Mutating a minibinder against a SnoaL-like domain-containing protein

The starting design is an 81-residue minibinder that rests two helices and a loop against its target, a SnoaL-like domain-containing protein. All structures and binding outcomes here come from computation, and none has been measured.

Target sequence: MTGTPALLRDLADRAELSELVARHSVWVDEGFADTDRLFTADVEVSSPRGEAHGIAELDALVRKGHAVYARTLHTKGNLVIEIDGDTARVRAHDLAVFVIDDTTEAVAAGIHHYRARRTAEGWRFDRLVVSPVALTEALGRAR

Starting design: GPYDAYEYFVPDPDDPDGRPLAVIVYRDEDGETVEVPLDDSFDQVAKAILRRLVRIARNGDEESRRVALAKIRRMIEIQRQ

Predicted complex (target, then binder):
């Protein structure tokens, strides 16, 4: 019985962190709203698109060049979560479809390496490293 | 000219010892030559799509070249907004 509250906290934390990873995909696909609900003010991001320190730089970085897509669909999976008190690391696979128009699209695969911190408002990511794996274009597909 | 679009490579001013920076070249709707460096202002997936479209606009049949060129123009127009 003495371990039950600790187990419940661990399960709740894992559920919240899993949800946060999923919300990262929604954030990208639905217009980058409410960035501070996902990331700490001092977040550090490194990706092939560049580096960002803090929310303002992150917002500028992720919006840069994104307007060309009519839609995107990011899917995260294979989460490996390591929790150490008020910090956590999450590794996730990311598979995403980038659509320009009805006959022009690409699929990208990568690995996301997150660090997260427990804040007064819940878990937030304070570091993200994106490691690309593959990119395949599908051009001329009719619908 | 002999090509509706093509690409060439230059040293990347932000990483001169790294991979070369691709520059795409195409004709706009007025027939003027447009040169666009595919620098860090572009998303990486968009760069890959643009470079593939340039290859089609250079090497494809007449209809494929026309369609690819229209897509290049539209993507660059959006990027520049």
């Amino acid at each position: 019985m003495t371990g039950t509250p600790a187990l419940l906290r661990d399960l709740a934390d894992r559920a919240e962190l899993s949800e946060l990873v999923a919300r990262h995909s929604v954030w990208v696909d639905e217009g980058f709203a409410d960035t501070d609900r996902l990331f700490t003010a001092d977040v550090e991001v490194s990706s092939p698109r560049g580096e960002a320190h803090g929310i303002a730089e992150l917002d500028a970085l992720v919006r840069k060049g994104h307007a060309v897509y009519a839609r995107t669909l990011h899917t995260k999976g294979n989460l490996v979560i390591e929790i150490d008190g008020d910090t956590a690391r999450v590794r996730a696979h990311d598979l995403a479809v980038f659509v320009i128009d009805d006959t022009t699209e690409a699929v990208a695969a990568g690995i996301h390496h997150y660090r997260a911190r427990r804040t007064a408002e819940g878990w937030r990511f304070d570091r993200l490293v994106v490691s690309p794996v593959a990119l395949t274009e599908a051009l001329g597909r009719a619908r | 000219g002999p090509y509706d679009a093509y690409e060439y490579f230059v040293p990347d001013p932000d990483d001169p010892d790294g991979r070369p920076l691709a520059v795409i070249v195409y004709r706009d709707e007025d027939g003027e030559t447009v040169e666009v460096p595919l620098d860090d202002s572009f998303d990486q997936v968009a760069k890959a799509i643009l470079r593939r479209l340039v290859r089609i606009a250079r090497n494809g049949d007449e209809e494929s070249r026309r369609v690819a060129l229209a897509k290049i123009r539209r993507m660059i127009e959006i990027q520049r907004q």

The binder's first helix supplies most of the hydrophobic contact. Its Val45 lies against target Tyr69, Phe98 and Leu135, and its Ile49 against target Ile100 and Ala106. In the preceding loop, Asp43 forms a salt bridge with target Arg49 and a hydrogen bond to Tyr69. From the second helix, Lys71 pairs with target Asp101 and hydrogen bonds to Thr103 and Thr104, while binder Met75 and Ile78 cover target Ile100 and Ala67, respectively.

Each candidate is made by mutating the incumbent, the best binder design so far, and is compared with it. Mutations carry forward only when a candidate becomes the incumbent.

1. A48L/K71I is predicted to bind far worse, and the candidate cannot be placed reliably on the target. Leucine enlarges a first-helix side chain already touching target Leu135. Isoleucine cannot reproduce the salt bridge and hydrogen bonds of binder Lys71, a plausible cost, although either mutation could be responsible.

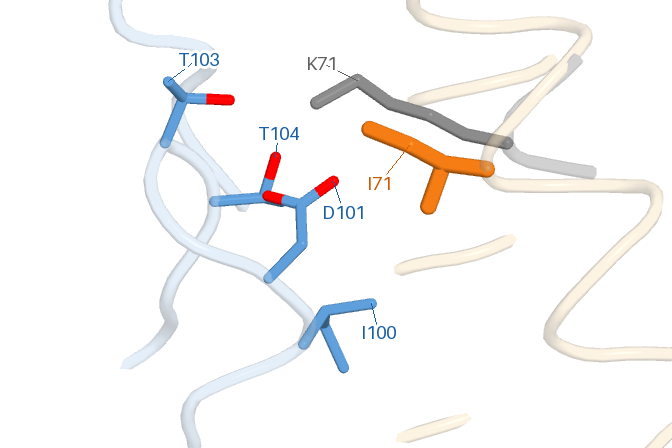
K71I beside target Asp101, Thr103 and Thr104, with the old side chain gray, the new one orange and target residues blue. Throughout, dashed lines are the polar contacts of just the one model drawn; the text counts only contacts that most of the models share.

2. With S41N/V45L/I49F, the modelled interface deteriorates sharply, leaving no dependable arrangement. Binder Ser41, in the loop, only grazes the target, but Val45 and Ile49 sit against its hydrophobic strand residues. Both replacements are nonpolar and larger, so crowding is a reasonable suspicion.

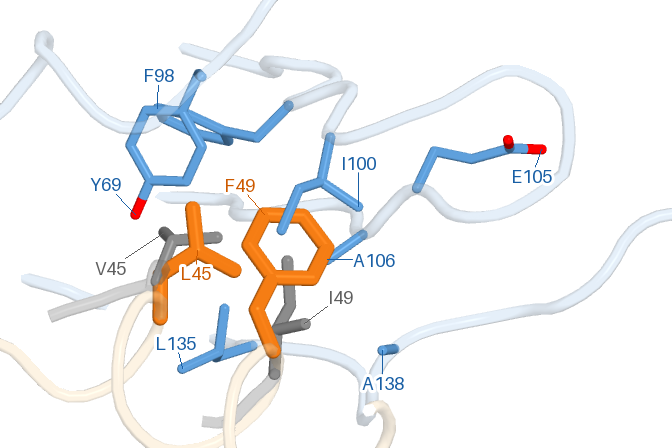
I49F and V45L among target Tyr69, Phe98, Ile100, Ala106 and Leu135.

3. D43Y/A46M/Q79L is expected to be a much weaker binder, with no convincing complex. Tyrosine removes the charge that pairs with target Arg49, and methionine adds bulk beside target Tyr69. Gln79, on the binder's second helix, has little contact to lose. The three effects cannot be separated.

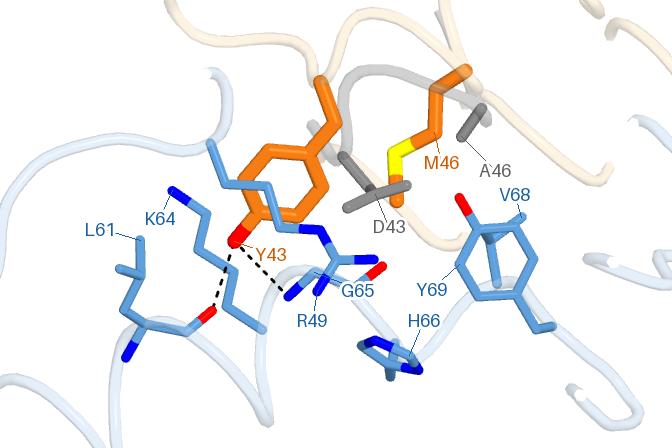
D43Y and A46M near target Arg49, Val68 and Tyr69.

4. The A46L/A48E candidate is predicted to bind worse. Leu46 keeps the backbone hydrogen bond to target Tyr69 but leans on Val68 instead of Tyr69, and binder Arg52 loses target Leu139. Glu48 still touches target Leu135, which may be unfavorable because a hydrophobic neighbor offers a carboxylate nothing in exchange for displaced water.

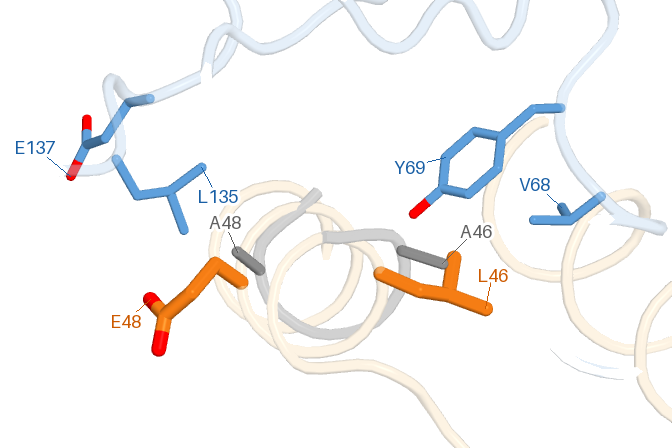
A46L and A48E with target Val68, Tyr69, Leu135 and Glu137.

5. D43K/I56L makes the modelled interface deteriorate greatly, and the binder's position becomes uncertain. Lysine puts a positive charge where aspartate pairs with target Arg49, plausibly turning attraction into repulsion. The first-helix mutation at Ile56, which merely brushes target Leu139, looks milder but is not tested alone.

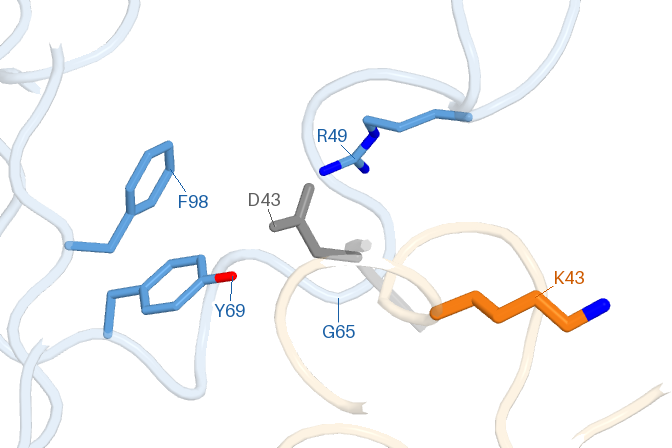
D43K, laid onto the incumbent's pose, with target Arg49, Tyr69 and Phe98.

6. For S41N/V45I/Q79Y, predicted binding is far worse, and no reliable placement emerges. Binder Ser41 and Gln79 contribute little contact beforehand. Isoleucine adds just one carbon to Val45, which could be too much if the space among target Tyr69, Phe98 and Leu135 is tight.

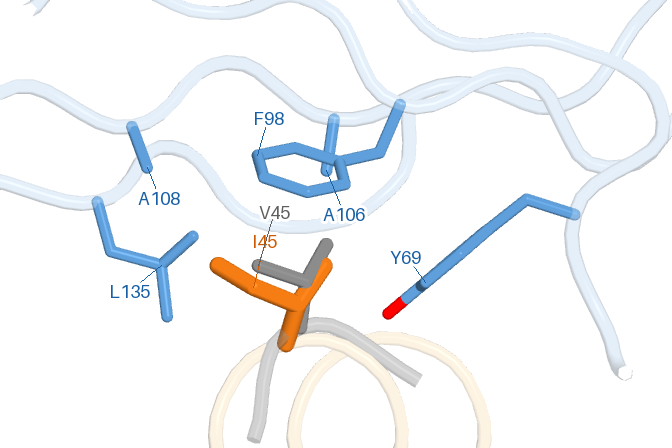
V45I surrounded by target Tyr69, Phe98, Ala106, Ala108 and Leu135.

7. A much weaker binder is expected from S41N/V45F/L53F, again without a trustworthy complex. Phenylalanine replaces both the well-packed Val45 and first-helix Leu53, which has no lasting target contact. Crowding at position 45 fits all three enlargements so far, but each also carries S41N, which confounds that reading.

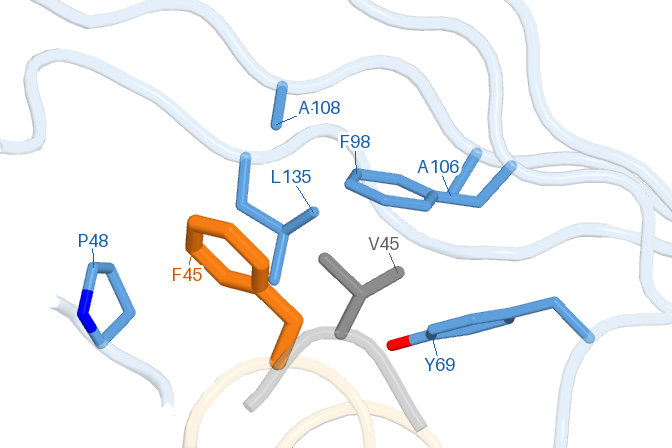
V45F facing target Pro48, Tyr69, Phe98 and Leu135.

8. S41N/A46P/Q79Y is predicted to bind worse, and the binder shifts on the target. Proline has no amide hydrogen, and position 46 loses its backbone hydrogen bond to target Tyr69 while still touching that residue. Binder Asp43 also loses Tyr69, Arg52 leaves target Leu139, and Asn41 finds no regular partner. New contacts, from Tyr79 to target Val68 and from Arg55 to target Glu137, apparently do not compensate.

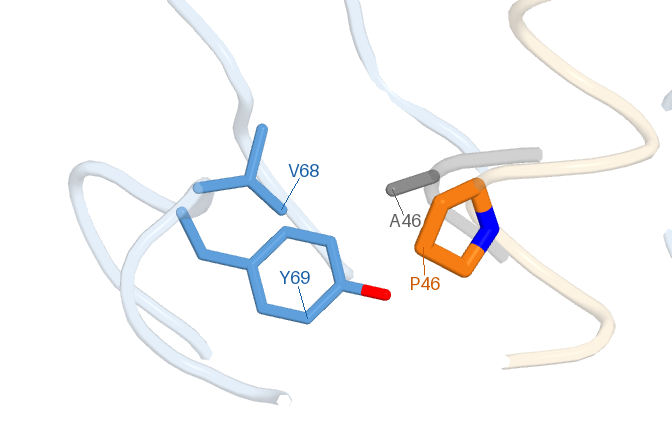
A46P next to target Val68 and Tyr69.

9. The modelled interface deteriorates severely with Q44L/A46W/K71T, leaving the new contacts unknown. Leucine cannot make the side-chain hydrogen bonds available to Gln44, which bonds to the backbone of target Pro48. Tryptophan demands much more room beside target Tyr69, and threonine lacks the reach and charge that Lys71 offers target Asp101.

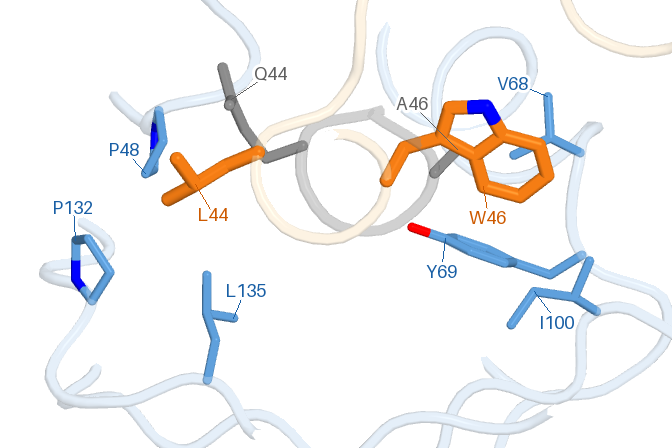
A46W and Q44L with target Pro48, Val68, Tyr69 and Ile100.

10. A46S/Q79R is expected to be a weaker binder, so the starting design remains the incumbent. Ser46 adds a hydrogen bond to target Tyr69, but neither it nor binder Asp43 now packs against that residue. Arg79 only skims target Val68, and Arg52 loses target Leu139. An extra hydrogen bond need not repay lost packing.

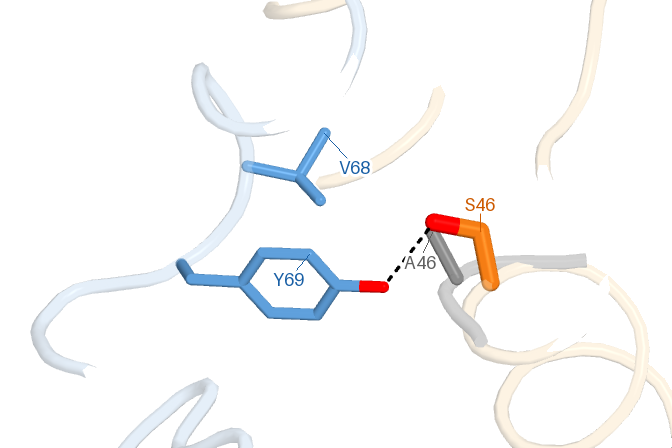
A46S alongside target Val68 and Tyr69.

11. D40N/D43H is predicted to bind better and becomes the incumbent. His43 gives up the salt bridge to target Arg49, keeps the hydrogen bond to Tyr69, and nestles against Gly65, Tyr69 and Phe98. A compact polar ring seems well suited to these aromatic neighbors. Asn40 trades a backbone hydrogen bond to target Lys64 for contact with Arg49, which also bonds to the backbone of binder Ser41. Farther along, binder Arg52 moves from target Leu139 to Ala138, and Arg55 pairs with target Glu137. The credit belongs to the two loop mutations jointly.

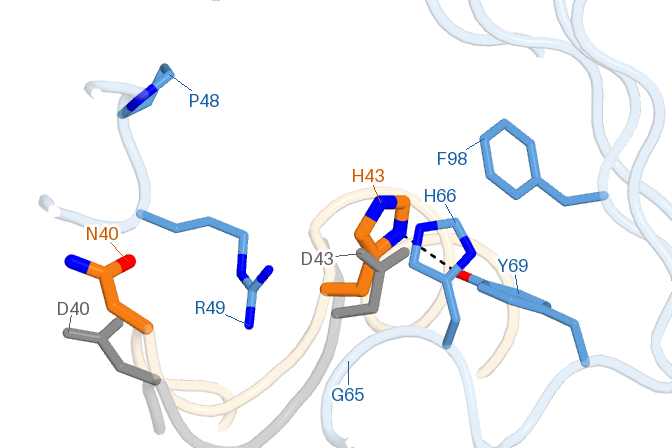
D43H and D40N with target Arg49, Gly65, Tyr69 and Phe98.

12. With A46F/A48F, the candidate is predicted to bind far worse. Phe46 reaches target Val68 and retains the backbone bond to Tyr69, while Phe48 extends from target Leu135 to Ala106 and Thr136. However, binder Arg52 loses target Ala138, and the Arg55 salt bridge to target Glu137 disappears. Given the added packing, the contacts do not readily explain so large a decline.

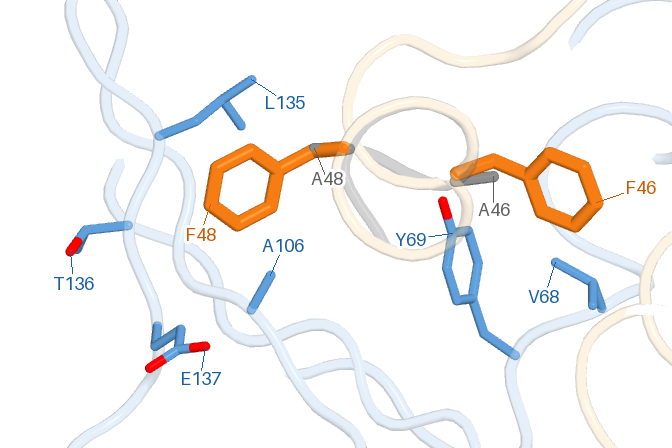
A48F and A46F against target Val68, Tyr69, Ala106, Leu135 and Thr136.

13. V45P/A46F improves the modelled interface, and both mutations carry forward. Pro45 holds target Phe98 and Leu135 without valine's contact to Tyr69. It lies in the first turn of the helix, where proline is usually tolerated. Phe46 again meets target Val68 and keeps its backbone bond. Although His43 leaves target Gly65, binder Ile49, Met75 and Gln79 gain contacts with target Glu105, Val68 and Lys64, respectively. Proline may help the helix accommodate the neighboring ring, but neither mutation is isolated.

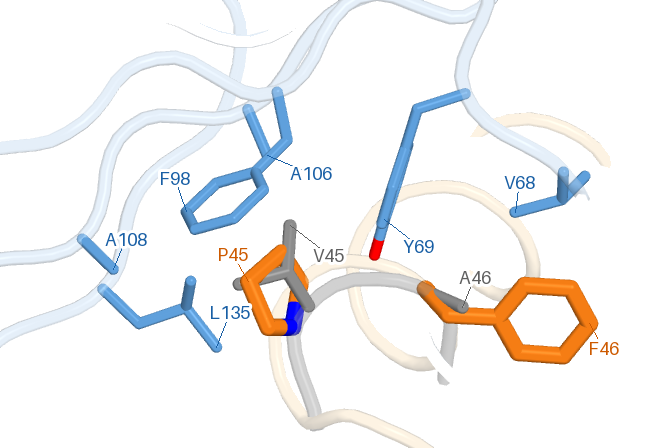
V45P and A46F with target Val68, Tyr69, Phe98 and Leu135.

14. F9L/P37A/A48F is expected to be a stronger binder and takes over as incumbent. Positions 9 and 37 lie in binder strands, with no persistent target contact before or after. Where Ala48 touches target Leu135 and Glu137, Phe48 spreads over Ala106, Leu135 and Thr136, and binder Arg55 again loses its salt bridge. The same two phenylalanines fare poorly in candidate 12, so their value appears to depend on context, perhaps on Pro45 or the strand mutations.

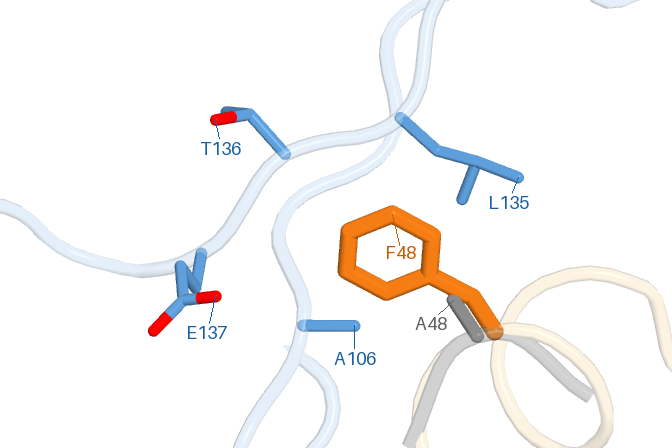
A48F beside target Ala106, Leu135, Thr136 and Glu137.

15. Predicted binding is far worse for N40W/P45Y, which has no well-defined placement. Tryptophan replaces a loop residue that only lightly touches target Pro48 and Arg49. Tyrosine puts a large ring where compact Pro45 meets target Phe98 and Leu135. This supports a size limit at position 45, now without S41N present.

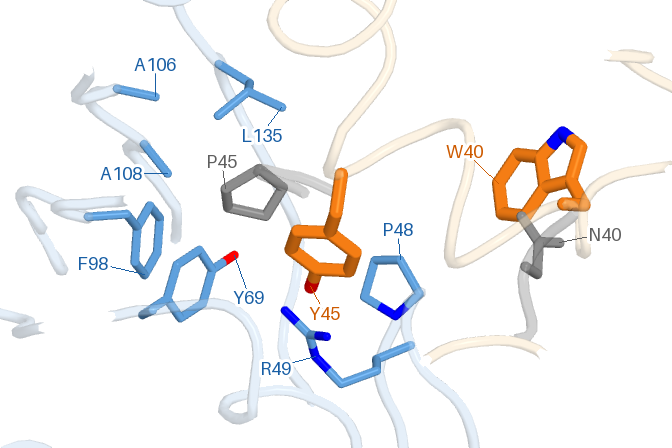
P45Y and N40W near target Pro48, Arg49, Phe98 and Leu135.

16. Under S41E/Q44V/K71Y, the modelled interface deteriorates drastically, and no credible complex remains. All three original residues engage the target: Ser41 through its backbone to target Arg49, Gln44 against target Pro48, and Lys71 at target Asp101, Thr103 and Thr104. Tyrosine can hydrogen bond, but it cannot supply lysine's positive charge.

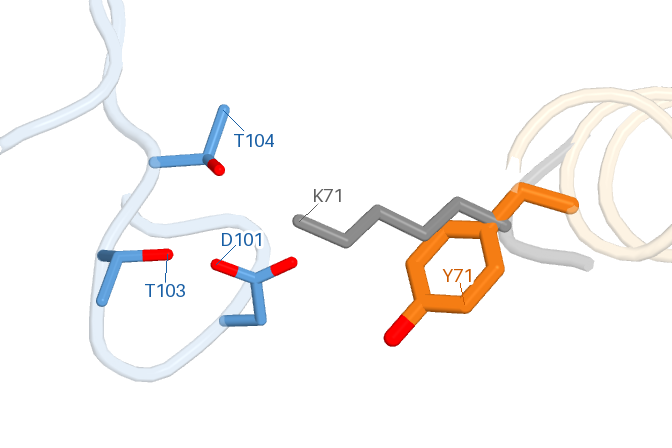
K71Y with target Asp101, Thr103 and Thr104.

17. F42L/K71I is expected to be a far weaker binder, and its docking is unresolved. Loop residue Phe42 hardly reaches target Arg49, though it could matter to the binder's own shape. Isoleucine again removes the amine that pairs with target Asp101. Every replacement of Lys71 accompanies a large decline, which implicates the lysine even though it is never mutated alone.

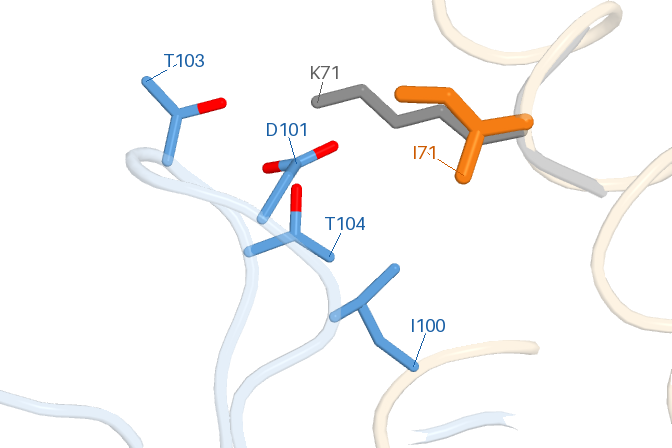
K71I, superimposed on the incumbent's pose, beside target Asp101, Thr103 and Thr104.

18. N40D/P45A is predicted to bind much worse. Restoring Asp40 leaves that position's faint contacts unchanged, while Ala45 retains target Phe98 but loses Leu135. Binder Ser41, Ile49 and Leu53 also lose target Arg49, Ile100 and Thr104, respectively, despite added packing by His43 and Phe46. Alanine may underfill the site or lack proline's useful rigidity, and the new charge may also contribute.

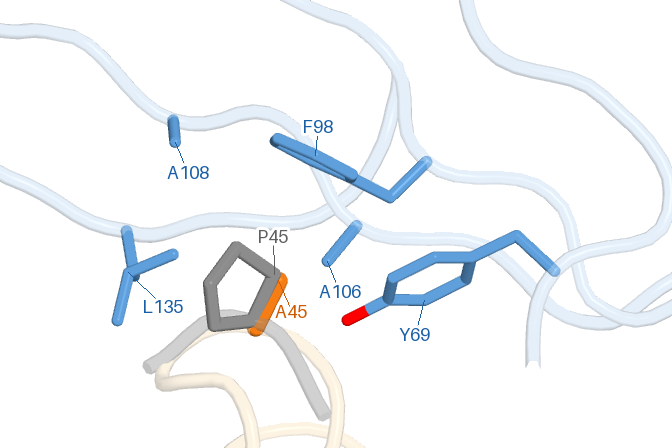
P45A among target Tyr69, Phe98, Ala106, Ala108 and Leu135.

19. F48W/R52K gives a candidate expected to be a weaker binder, and the incumbent stays. Trp48 keeps phenylalanine's partners and adds target Glu137. Lys52 preserves the salt bridge that Arg52 now makes with Glu137 but loses arginine's packing there. That loss or the larger ring could be responsible; the contacts do not settle which.

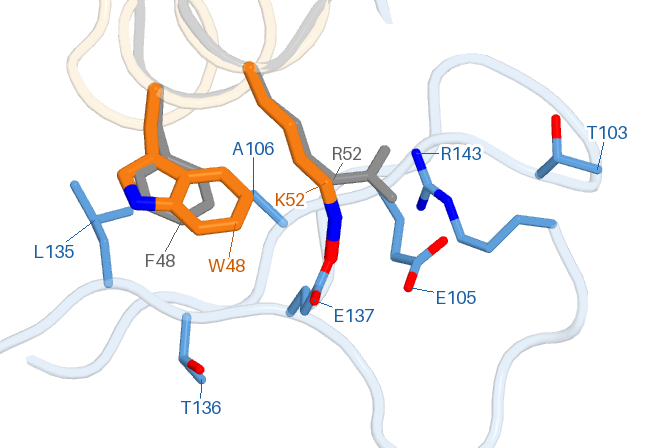
F48W and R52K with target Ala106, Leu135, Thr136 and Glu137.

The best design overall is candidate 14, carrying F9L/P37A/D40N/D43H/V45P/A46F/A48F. It is predicted to bind far better than the starting design, and its interface is modelled with confidence.

Final design: GPYDAYEYLVPDPDDPDGRPLAVIVYRDEDGETVEVALDNSFHQPFKFILRRLVRIARNGDEESRRVALAKIRRMIEIQRQ

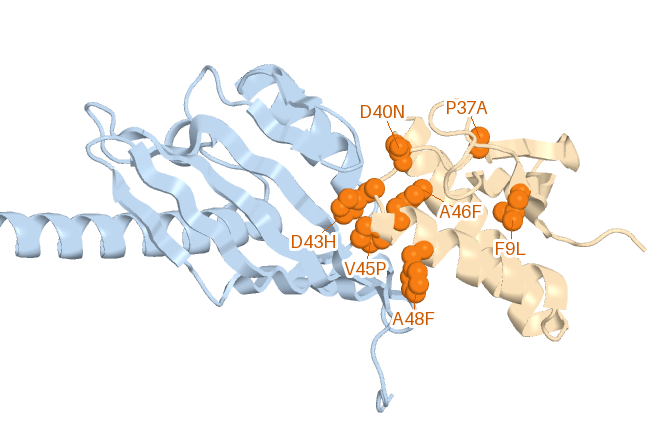
The whole final complex, with the target pale blue, the binder pale orange and side chains that differ from the start as orange spheres.

The predictions favor a closely fitted hydrophobic face on the binder's first helix. Compact Pro45 meets target Phe98 and Leu135, and Ile49 covers target Ile100, Glu105 and Ala106. Phe46 rests on target Val68 while bonding through its backbone to Tyr69, and Phe48 spans target Ala106, Leu135 and Thr136. The two rings are favored together only in the background containing Pro45 and the strand mutations.

Around that face, the predictions favor a small polar ring, His43, against target Arg49, Tyr69 and Phe98, and long positive side chains at the target's acids: Lys71 at Asp101 and Arg52 at Glu137. Nonpolar Met75 and Ile78 on the binder's second helix complete the packing around target Val68.

They disfavor candidates that enlarge position 45 or shrink it to alanine, remove the backbone hydrogen bond at 46, put lysine or tyrosine at 43 or glutamate at 48, or replace Lys71. Because every candidate combines mutations, each of these preferences is an inference from the series.